Designing an antibody Fv against a Nitrosopumilus output domain-containing protein

Target, Nitrosopumilus output domain-containing protein from the TACK group: MDLKKAVLECVDRGLSSLGENAKYVIYWHMRSSYKMTREEVFNKPEKFIEVLTKMFGSAGASLLERAIMREIKKTFDNVTAESFPEAVKELKARYKG

Starting Fv, numbered sequentially along VH and along VL: VH: EVQLQQSGAELVKPGASVKLSCTASGFNKDYDYTHWVKQRPEQGLEWIGRIILDDQKAKYDPKFQGKATITADTSSNTAYLQLSSLTSEDTAVYYCARGNNMKYWGQGTTLTVSS VL: DIVLTQSQKFMSTSVGDRVSVTCKASQNIGTFLAWYQQKPGQSPKALIYSASKRFSGVPDRFTGSGSGTDFTLTISNVQSEDLAEYFCQQTYNSPITFGGGTKLEIK

In silico complex, binder last:
């Protein structure tokens, strides 16, 4: 499975924890207000969390990040990272060789 | 402060089953892994498996498949380890550990299987 | 399964010394290695994750190094309370596996 695709699907499911349509609204605002596309999340995970924080405040961004991390832990074995940016780095290191 | 409280020591007969418990307090990340680890004297640490409490899906070391069943009760923040068809090889201390890096460990539960 | 070998079962040292505990993996595991300390009669305590990162509250005299297959836990300025068994652990692949342990004796 393509690592980028799998991670982005985890992000989709995590954002949908607020409702099935929540991910579409979030991605639209990311693109139109913050110049960040869904496709960029994998390569710029720190910016993604910053954008969520600007959109929802630190408490809201933390809730969404936790939902995304839950999907990551369900999808990939032995995830040791506690944040989304660290998880992306960890997964890249595990699957690049 | 995170604490993992495990159930008390067990003395059981060969062939029986036992269910050990591990309750987390001071911690609200029910999506973290909860791991079970076996330690026999002079034989080190063996990972049995893990569960995510709110997912109810366990994964196991293949050599514990059929021996161990890991379950959870999310409402009580408790994980369980059931061991079946007990033999002297199951005599050990059993730990639960929680967190992505197994940062938090319970106090251990001593299981003695004796005829 | 990934086998972790700690070739030294026992090590003896003195307060103030520097000691190194080694761990060799049966395959390349990147930096997916952790170190644990277990004092007599106690549960394991987490020291190092990701080969070299200390958990909060762990003294800086504990240093992890290595990547790939060869890993080292170094204890500088050894203290009497460092009497323990030290285990490495890999999380690269399931099943998670531990090294056989190294018992550190303090003279």
């Amino acid at each position: 499975m393509d690592l980028k695709k799998a991670v982005l699907e985890c992000v989709d499911r995590g954002l949908s924890s607020l409702g099935e349509n929540a991910k579409y609204v979030i991605y639209w605002h990311m693109r139109s207000s913050y110049k960040m596309t869904r496709e960029e999340v994998f390569n710029k995970p720190e910016k993604f969390i910053e954008v969520l924080t600007k959109m929802f405040g630190s408490a809201g961004a933390s809730l969404l990040e936790r939902a995304i991390m839950r999907e990551i832990k369900k999808t990939f074995d032995n995830v040791t990272a506690e944040s989304f940016p660290e998880a992306v780095k960890e997964l890249k290191a595990r699957y690049k060789g | 402060e995170v604490q993992l409280q495990q159930s008390g020591a067990e003395l059981v007969k060969p062939g029986a089953s036992v269910k050990l418990s591990c309750t987390a307090s001071g911690f609200n990340k029910d999506y973290d892994y909860t791991h079970w680890v076996k330690q026999r004297p002079e034989q080190g640490l063996e990972w049995i498996g893990r569960i995510i409490l709110d997912d109810q899906k366990a994964k196991y070391d293949p050599k514990f498949q059929g021996k161990a069943t890991i379950t959870a009760d999310t409402s009580s923040n408790t994980a369980y380890l059931q061991l079946s068809s007990l033999t002297s090889e199951d005599t050990a201390v059993y730990y639960c550990a929680r967190g992505n890096n197994m940062k938090y460990w319970g106090q251990g539960t001593t299981l003695t299987v004796s005829s | 399964d990934i086998v972790l070998t700690q070739s030294q079962k026992f090590m003896s040292t003195s307060v103030g010394d520097r000691v190194s505990v080694t761990c060799k993996a049966s395959q390349n595991i990147g930096t997916f290695l952790a170190w644990y300390q277990q004092k007599p009669g106690q549960s394991p305590k987490a020291l190092i994750y990701s080969a070299s990162k200390r958990f909060s509250g762990v003294p800086d005299r504990f240093t992890g190094s290595g990547s790939g297959t060869d890993f080292t836990l170094t204890i500088s300025n050894v203290q009497s309370e460092d009497l323990a068994e030290y285990f490495c652990q890999q999380t690269y692949n399931s099943p998670i596996t531990f090294g056989g342990g190294t018992k550190l004796e303090i003279k």

All structures and binding effects described here are computed predictions, not measurements.

1. What does VH Y31K + VL Y92D do to affinity for the target? Prediction: Lowers it sharply. In the starting design, VH Tyr31 in CDR-H1 rests against target Arg66, Arg70 and Lys73, and VL Tyr92 in CDR-L3 against target Arg94. The candidate has no reliable pose. Lysine may be repelled by that basic patch, although both aromatic rings also go at once. The start remains the running best.

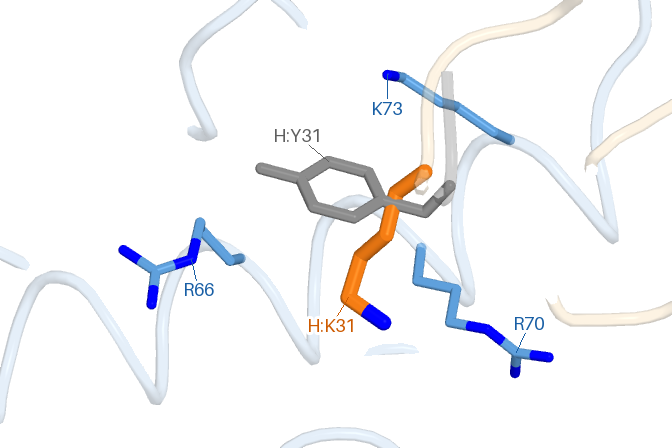
VH Y31K laid onto the earlier pose near target Arg66, Arg70 and Lys73, with the old side chain gray, the new one orange and target residues blue. In every panel, a dashed line is a polar contact in that particular model; the text goes by what most predictions agree on, which may be fewer bonds.

2. Does VH D54Y + VL Y92W weaken or strengthen the grip on the target? Prediction: Neither, the grip is about the same. VH Asp54 in CDR-H2 trades its salt bridge to target Arg70 for tyrosine packing. VL Trp92 keeps the contact with target Arg94, adds a backbone hydrogen bond to it and reaches target Ala93. Gains and losses may cancel, and neither substitution is kept.

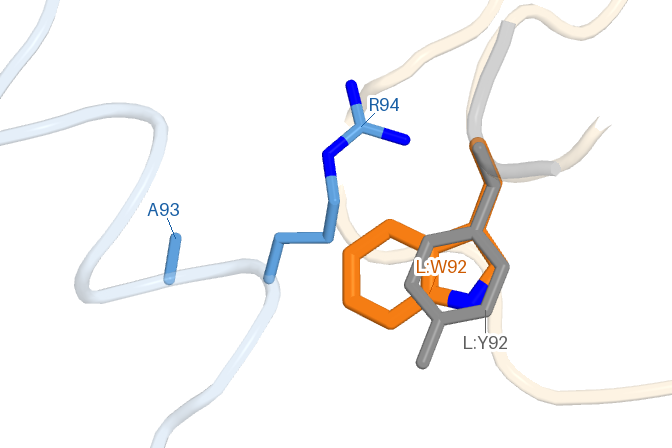
VL Y92W beside target Ala93 and Arg94.

3. Does VH N100M + VL T91D leave binding unchanged? Prediction: No, binding drops steeply. VH Asn100 in CDR-H3 hydrogen-bonds to target Lys73 and the backbone of target Ala81, while VL Thr91 sits against target Thr80. No dependable pose emerges for the candidate. Methionine cannot replace the amide's bonds, and aspartate may bury a charge. The running best stands.

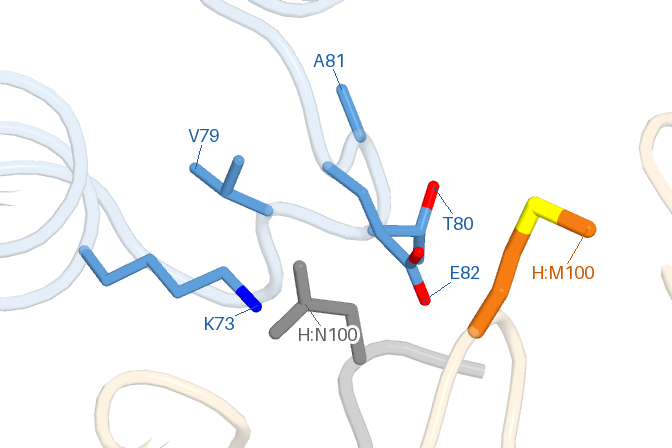
VH N100M with target Lys73 and Val79 through Glu82.

4. How does VH Y33N + VL Y92N affect affinity? Prediction: Lowers it greatly. VH Tyr33 in CDR-H1 packs against target Lys73, Asn78 and Val79 and hydrogen-bonds to the target backbone at Lys73, Phe76 and Val79. Asparagine is probably too short to do the same, and VL 92 loses its ring too. The pose becomes uncertain, and the pair is dropped.

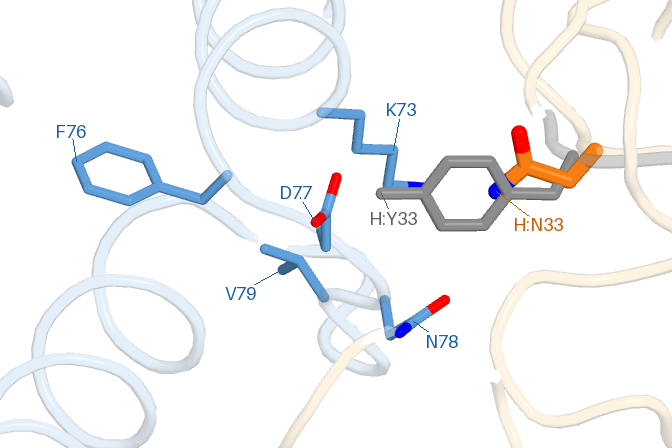
VH Y33N with target Lys73 and Phe76 through Val79.

5. Does VH Y33E + VL Y92R loosen or tighten the grip? Prediction: Loosens it severely. Again the model finds no trustworthy pose. Glutamate cannot donate hydrogen bonds to backbone carbonyls as the VH Tyr33 hydroxyl can, and VL Arg92 would put a positive charge where tyrosine meets target Arg94. Either could contribute, and the start is retained.

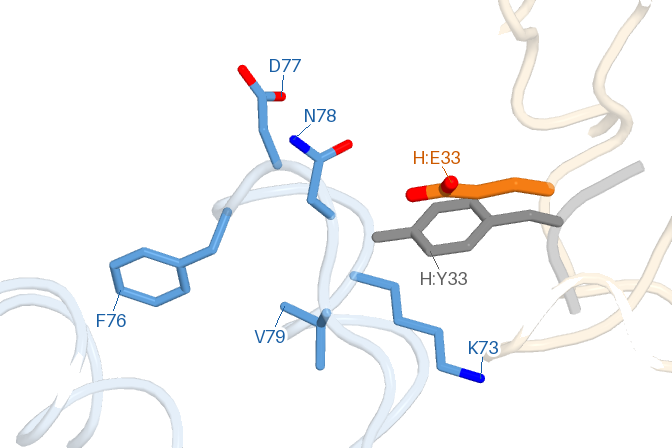
VH Y33E with target Lys73 and Phe76 through Val79.

6. Is binding unchanged by VH N101R + VL F32L? Prediction: No, binding goes up. VH Arg101 in CDR-H3 keeps the asparagine's packing and hydrogen bond to the backbone of target Thr80, and adds salt bridges to target Glu82 and Glu86. In CDR-L1, VL Leu32 touches only target Glu90, whereas phenylalanine also reached target Ala93 and Arg94. The new charge pairs are the likelier explanation, though the substitutions are not separated. This becomes the running best.

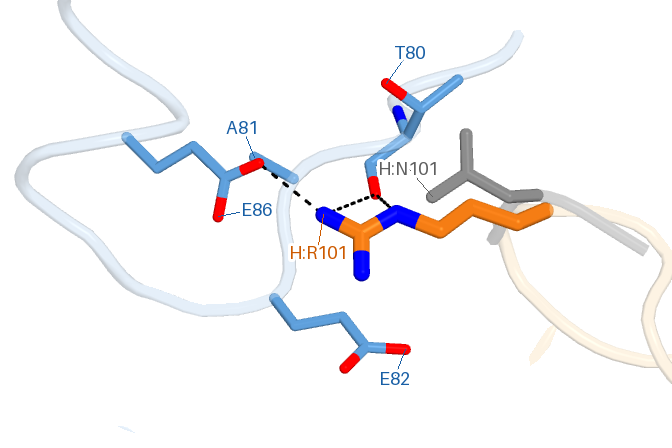
VH N101R with target Thr80, Ala81, Glu82 and Glu86.

7. What does VH Y33F + VL Y92R do to affinity? Prediction: Lowers it markedly. Without the hydroxyl, VH Phe33 still touches target Lys73 and Asn78 but makes none of tyrosine's bonds to the target backbone. VL Arg92 brings like charge close to target Arg94, and the salt bridge from VH Arg50 to target Asp77 disappears. Lost bonds and repulsion may both matter. Candidate 6 remains the running best.

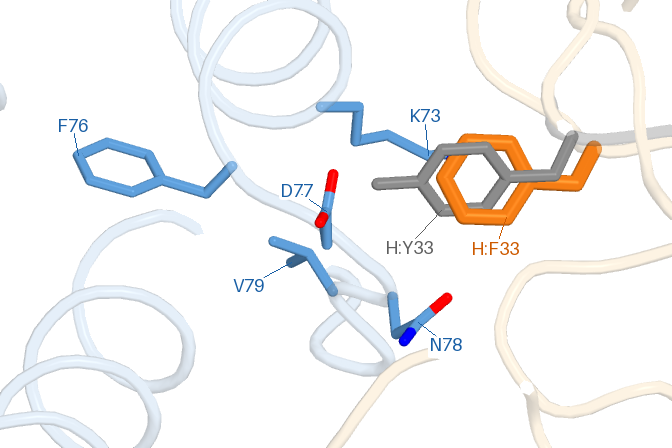
VH Y33F with target Lys73 and Phe76 through Val79.

8. Does VH Y31D + VH I52L weaken or strengthen the grip? Prediction: Strengthens it. VH Asp31 still lies against target Arg70 and exchanges tyrosine's packing on target Lys73 for a backbone hydrogen bond. VH Leu52 in CDR-H2 touches target Lys73 and Lys74, as isoleucine did. An acid plausibly suits this basic helix, but leucine may also fit better. Both are carried into the new running best.

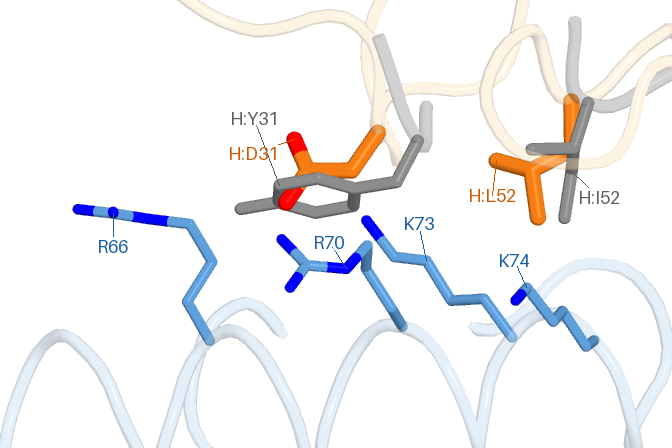
VH Y31D and VH I52L with target Arg66, Arg70, Lys73 and Lys74.

9. Does VH L52H + VL Y92K leave binding as it is? Prediction: No, binding falls a long way. VH His52 loses leucine's hold on target Lys73 and Lys74, whose carbon chains probably prefer an aliphatic neighbor. VL Lys92 still touches target Arg94 but loses tyrosine's hydrogen bonds to it. VH Tyr33 also loses its bond to the backbone of target Val79. Neither change is adopted.

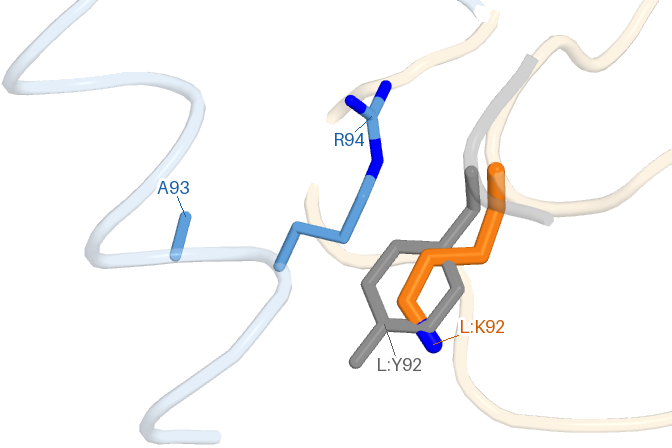
VL Y92K beside target Ala93 and Arg94.

10. How does VH Y33I + VL S94T change affinity? Prediction: Reduces it greatly. VH Ile33 has no lasting target contact, giving up tyrosine's packing and its bond to the backbone of target Val79. In CDR-L3, VL Thr94 hydrogen-bonds to target Asn78, which serine only grazes. That bond apparently cannot offset the losses, so candidate 8 stays the running best.

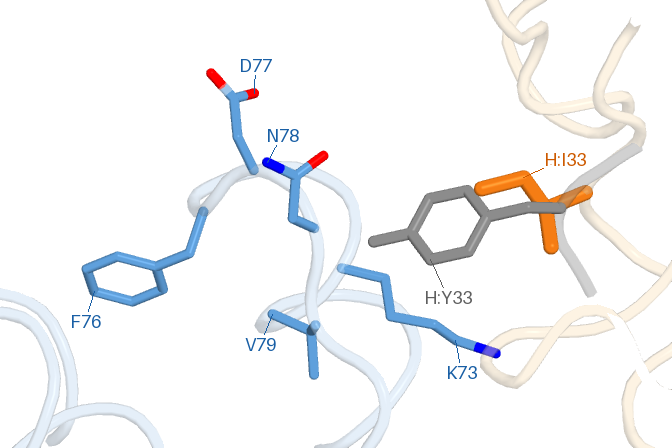
VH Y33I with target Lys73 and Phe76 through Val79.

11. Does VH K29L + VH R101N loosen or tighten the grip? Prediction: Loosens it considerably. VH Leu29 in CDR-H1 removes a like-charge encounter with target Arg66 but makes no stable contact itself. Returning VH 101 to asparagine forfeits the bridges to target Glu82 and Glu86 and the bond to target Thr80. Although VL Lys53 picks up target Glu86, the result suggests that the arginine matters. The pair is discarded.

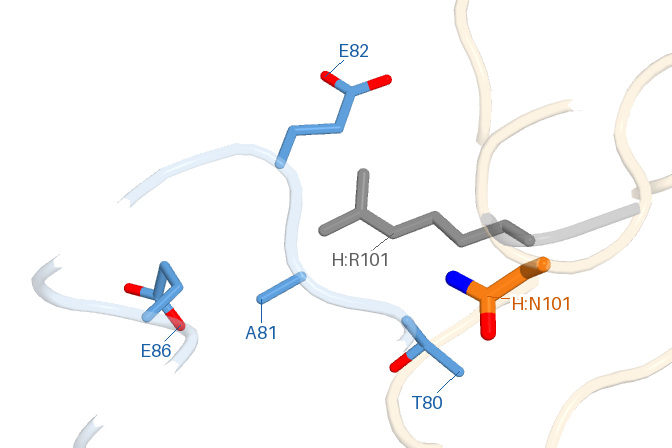
VH R101N with target Thr80, Ala81, Glu82 and Glu86.

12. Is binding unchanged by VH L52I + VL I96L? Prediction: No, binding goes down. VH Ile52 touches target Lys73 but no longer target Lys74, and nearby VH Asp54 loses its bridge to that same lysine. VL 96 in CDR-L3 meets target Asn78 with either side chain. The branching of leucine may suit VH 52 better here, though the VL change could contribute. The running best holds.

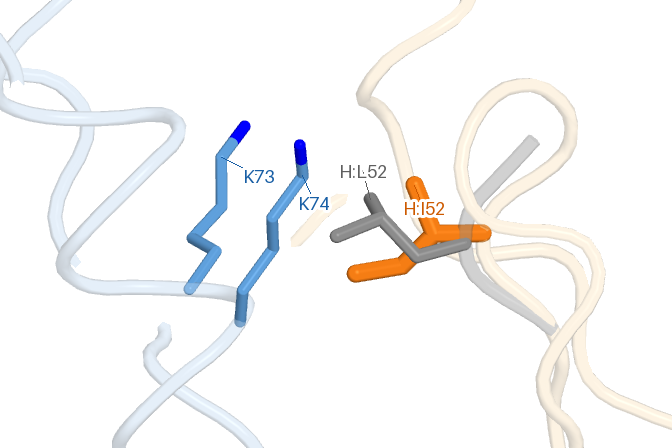
VH L52I beside target Lys73 and Lys74.

13. What does VH Y33H + VL T91Q do to affinity? Prediction: Lowers it steeply. The candidate cannot be placed reliably on the target. Histidine has a ring and can donate a hydrogen bond, but may lack the reach of VH Tyr33 toward target Val79. Glutamine may crowd the spot where VL Thr91 meets target Thr80. Both are set aside.

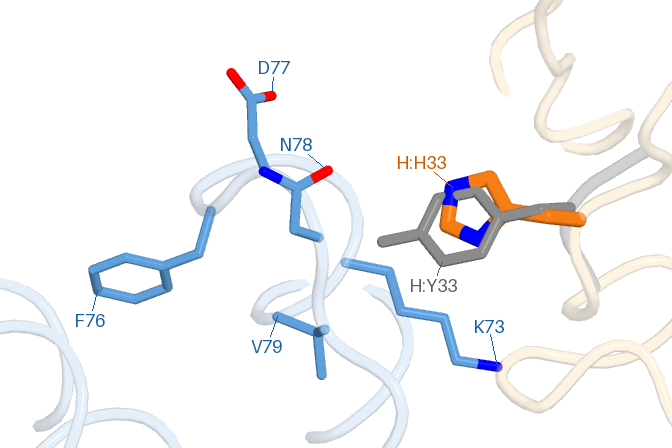
VH Y33H with target Lys73 and Phe76 through Val79.

14. Does VH N100E + VH R101W weaken or strengthen the grip? Prediction: Weakens it drastically. No credible pose is found. Glutamate would replace the VH Asn100 amide, which bonds to target Lys73 and Ala81, with a negative charge near target Glu82. Tryptophan is bulky and cannot form the salt bridges of VH Arg101. CDR-H3 may tolerate neither change, and candidate 8 stands.

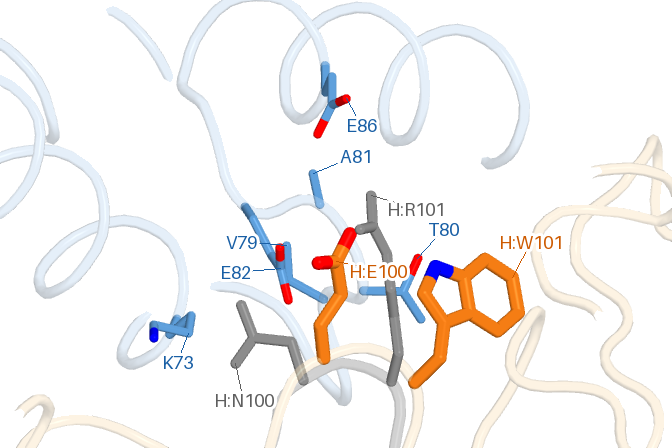
VH N100E and VH R101W laid onto the earlier pose, with target Lys73, Val79 through Glu82, and Glu86.

15. Does VH D54N + VL S94T leave binding unchanged? Prediction: No, binding drops sharply. VH Asp54 bridges target Arg70 and Lys74, whereas the similarly sized but neutral asparagine only brushes target Arg70. VL 94 skims target Asp77 and Asn78 before and after, while VH Tyr33 and VL Ile96 lose packing on that target loop. The missing charge is a likely cause, although threonine may share responsibility. Neither is kept.

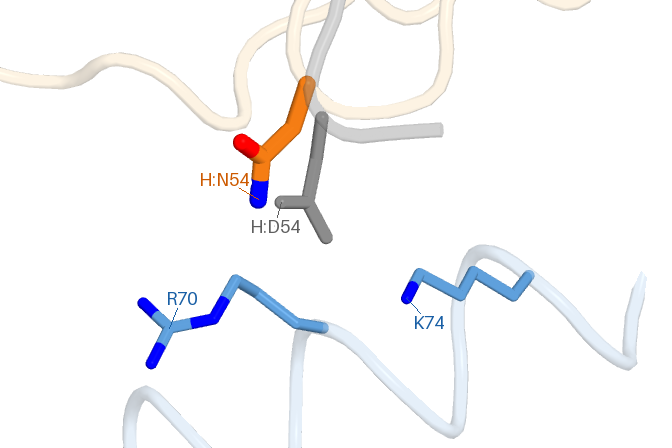
VH D54N beside target Arg70 and Lys74.

16. How does VH N28I + VL G30N affect affinity? Prediction: Raises it. VH 28 in CDR-H1 has no persistent target contact with either residue, while VL Asn30 in CDR-L1 touches target Ala93, which glycine does not. Elsewhere, VH Asp30 gains a bridge to target Arg70, and VH Lys29 takes over the bridge to target Glu82 from VH Arg101. CDR-H1 may have shifted, but the contacts do not show which substitution helps. This is the new running best.

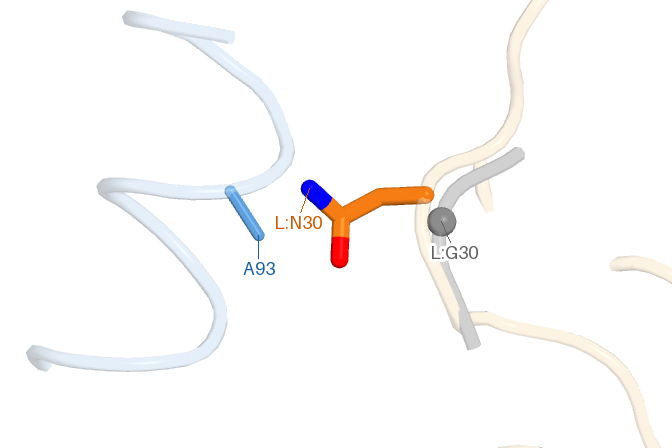
VL G30N beside target Ala93.

17. Does VH D30T + VH D55S loosen or tighten the grip? Prediction: Loosens it greatly. VH Asp30 bridges target Arg66 and Arg70, and VH Asp55 in CDR-H2 lies against target Lys74. Neither neutral replacement keeps a steady contact, and the bridges from VH Lys29 and VH Asp54 to target Glu82 and Lys74, respectively, also go. Removing two acids probably weakens attraction to the basic helix. The running best is unchanged.

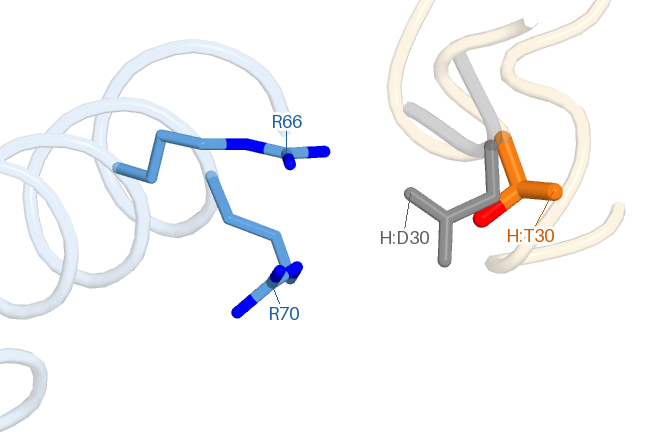
VH D30T beside target Arg66 and Arg70.

18. Is binding unchanged by VH K29D + VH D31K? Prediction: No, binding falls heavily. VH Asp29 loses lysine's bridge to target Glu82. VH Lys31 still touches target Arg70 but loses aspartate's bridge to target Arg66 and its backbone bond to target Lys73. VH Asp30 and VH Asp54 lose their bridges to target Arg70 as well. Net charge is the same, so its placement appears to be what counts. The swap is not retained.

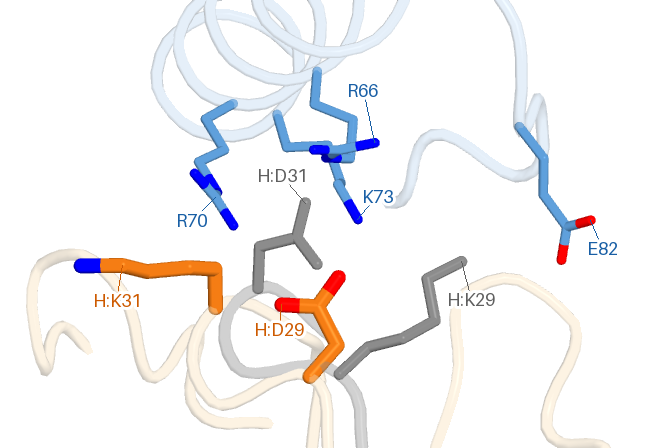
VH D31K and VH K29D with target Arg66, Arg70, Lys73 and Glu82.

The overall best is candidate 16, which carries VH N28I + Y31D + I52L + N101R and VL G30N + F32L. It has a confidently modelled interface and is predicted to bind far better than the start.

Final sequence: VH: EVQLQQSGAELVKPGASVKLSCTASGFIKDDDYTHWVKQRPEQGLEWIGRILLDDQKAKYDPKFQGKATITADTSSNTAYLQLSSLTSEDTAVYYCARGNRMKYWGQGTTLTVSS VL: DIVLTQSQKFMSTSVGDRVSVTCKASQNINTLLAWYQQKPGQSPKALIYSASKRFSGVPDRFTGSGSGTDFTLTISNVQSEDLAEYFCQQTYNSPITFGGGTKLEIK

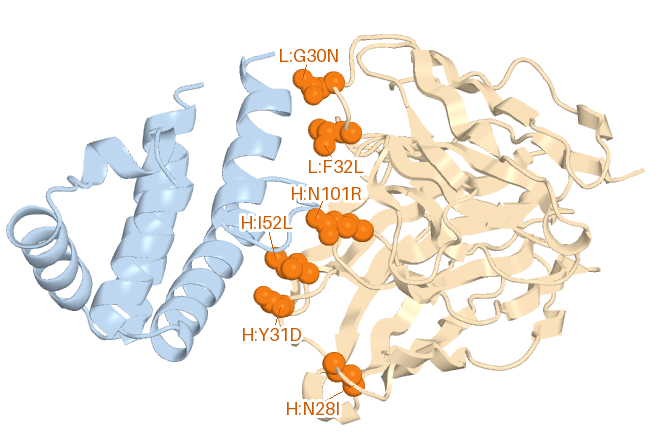
The final complex, with the target pale blue, the binder pale orange and side chains that differ from the start shown as orange spheres.

For this target, the predictions favor matching charge patch by patch. Its helical Arg66, Arg70, Lys73 and Lys74 are best met by aspartates at VH 30, 31, 54 and 55, with leucine at VH 52 against the two lysines. The acidic target residues Asp77, Glu82 and Glu86 pair with VH Arg50, VH Lys29 and VH Arg101, respectively.

Along the target loop from Asn78 to Ala81, the predictions favor well-placed hydrogen bonds and close packing: tyrosine at VH 33, asparagine at VH 100, threonine at VL 91 and isoleucine at VL 96. Target Arg94 suits an aromatic at VL 92, with tyrosine retained and tryptophan apparently tolerated. VL Leu32 and VL Asn30 cover target Glu90 and Ala93.

The predictions argue against replacing VH Tyr33, disturbing VH 100 and 101, stripping acids from beside the basic helix, or putting positive charges at VH 31 or VL 92. Because every candidate changes two residues together, each single-position preference remains an inference.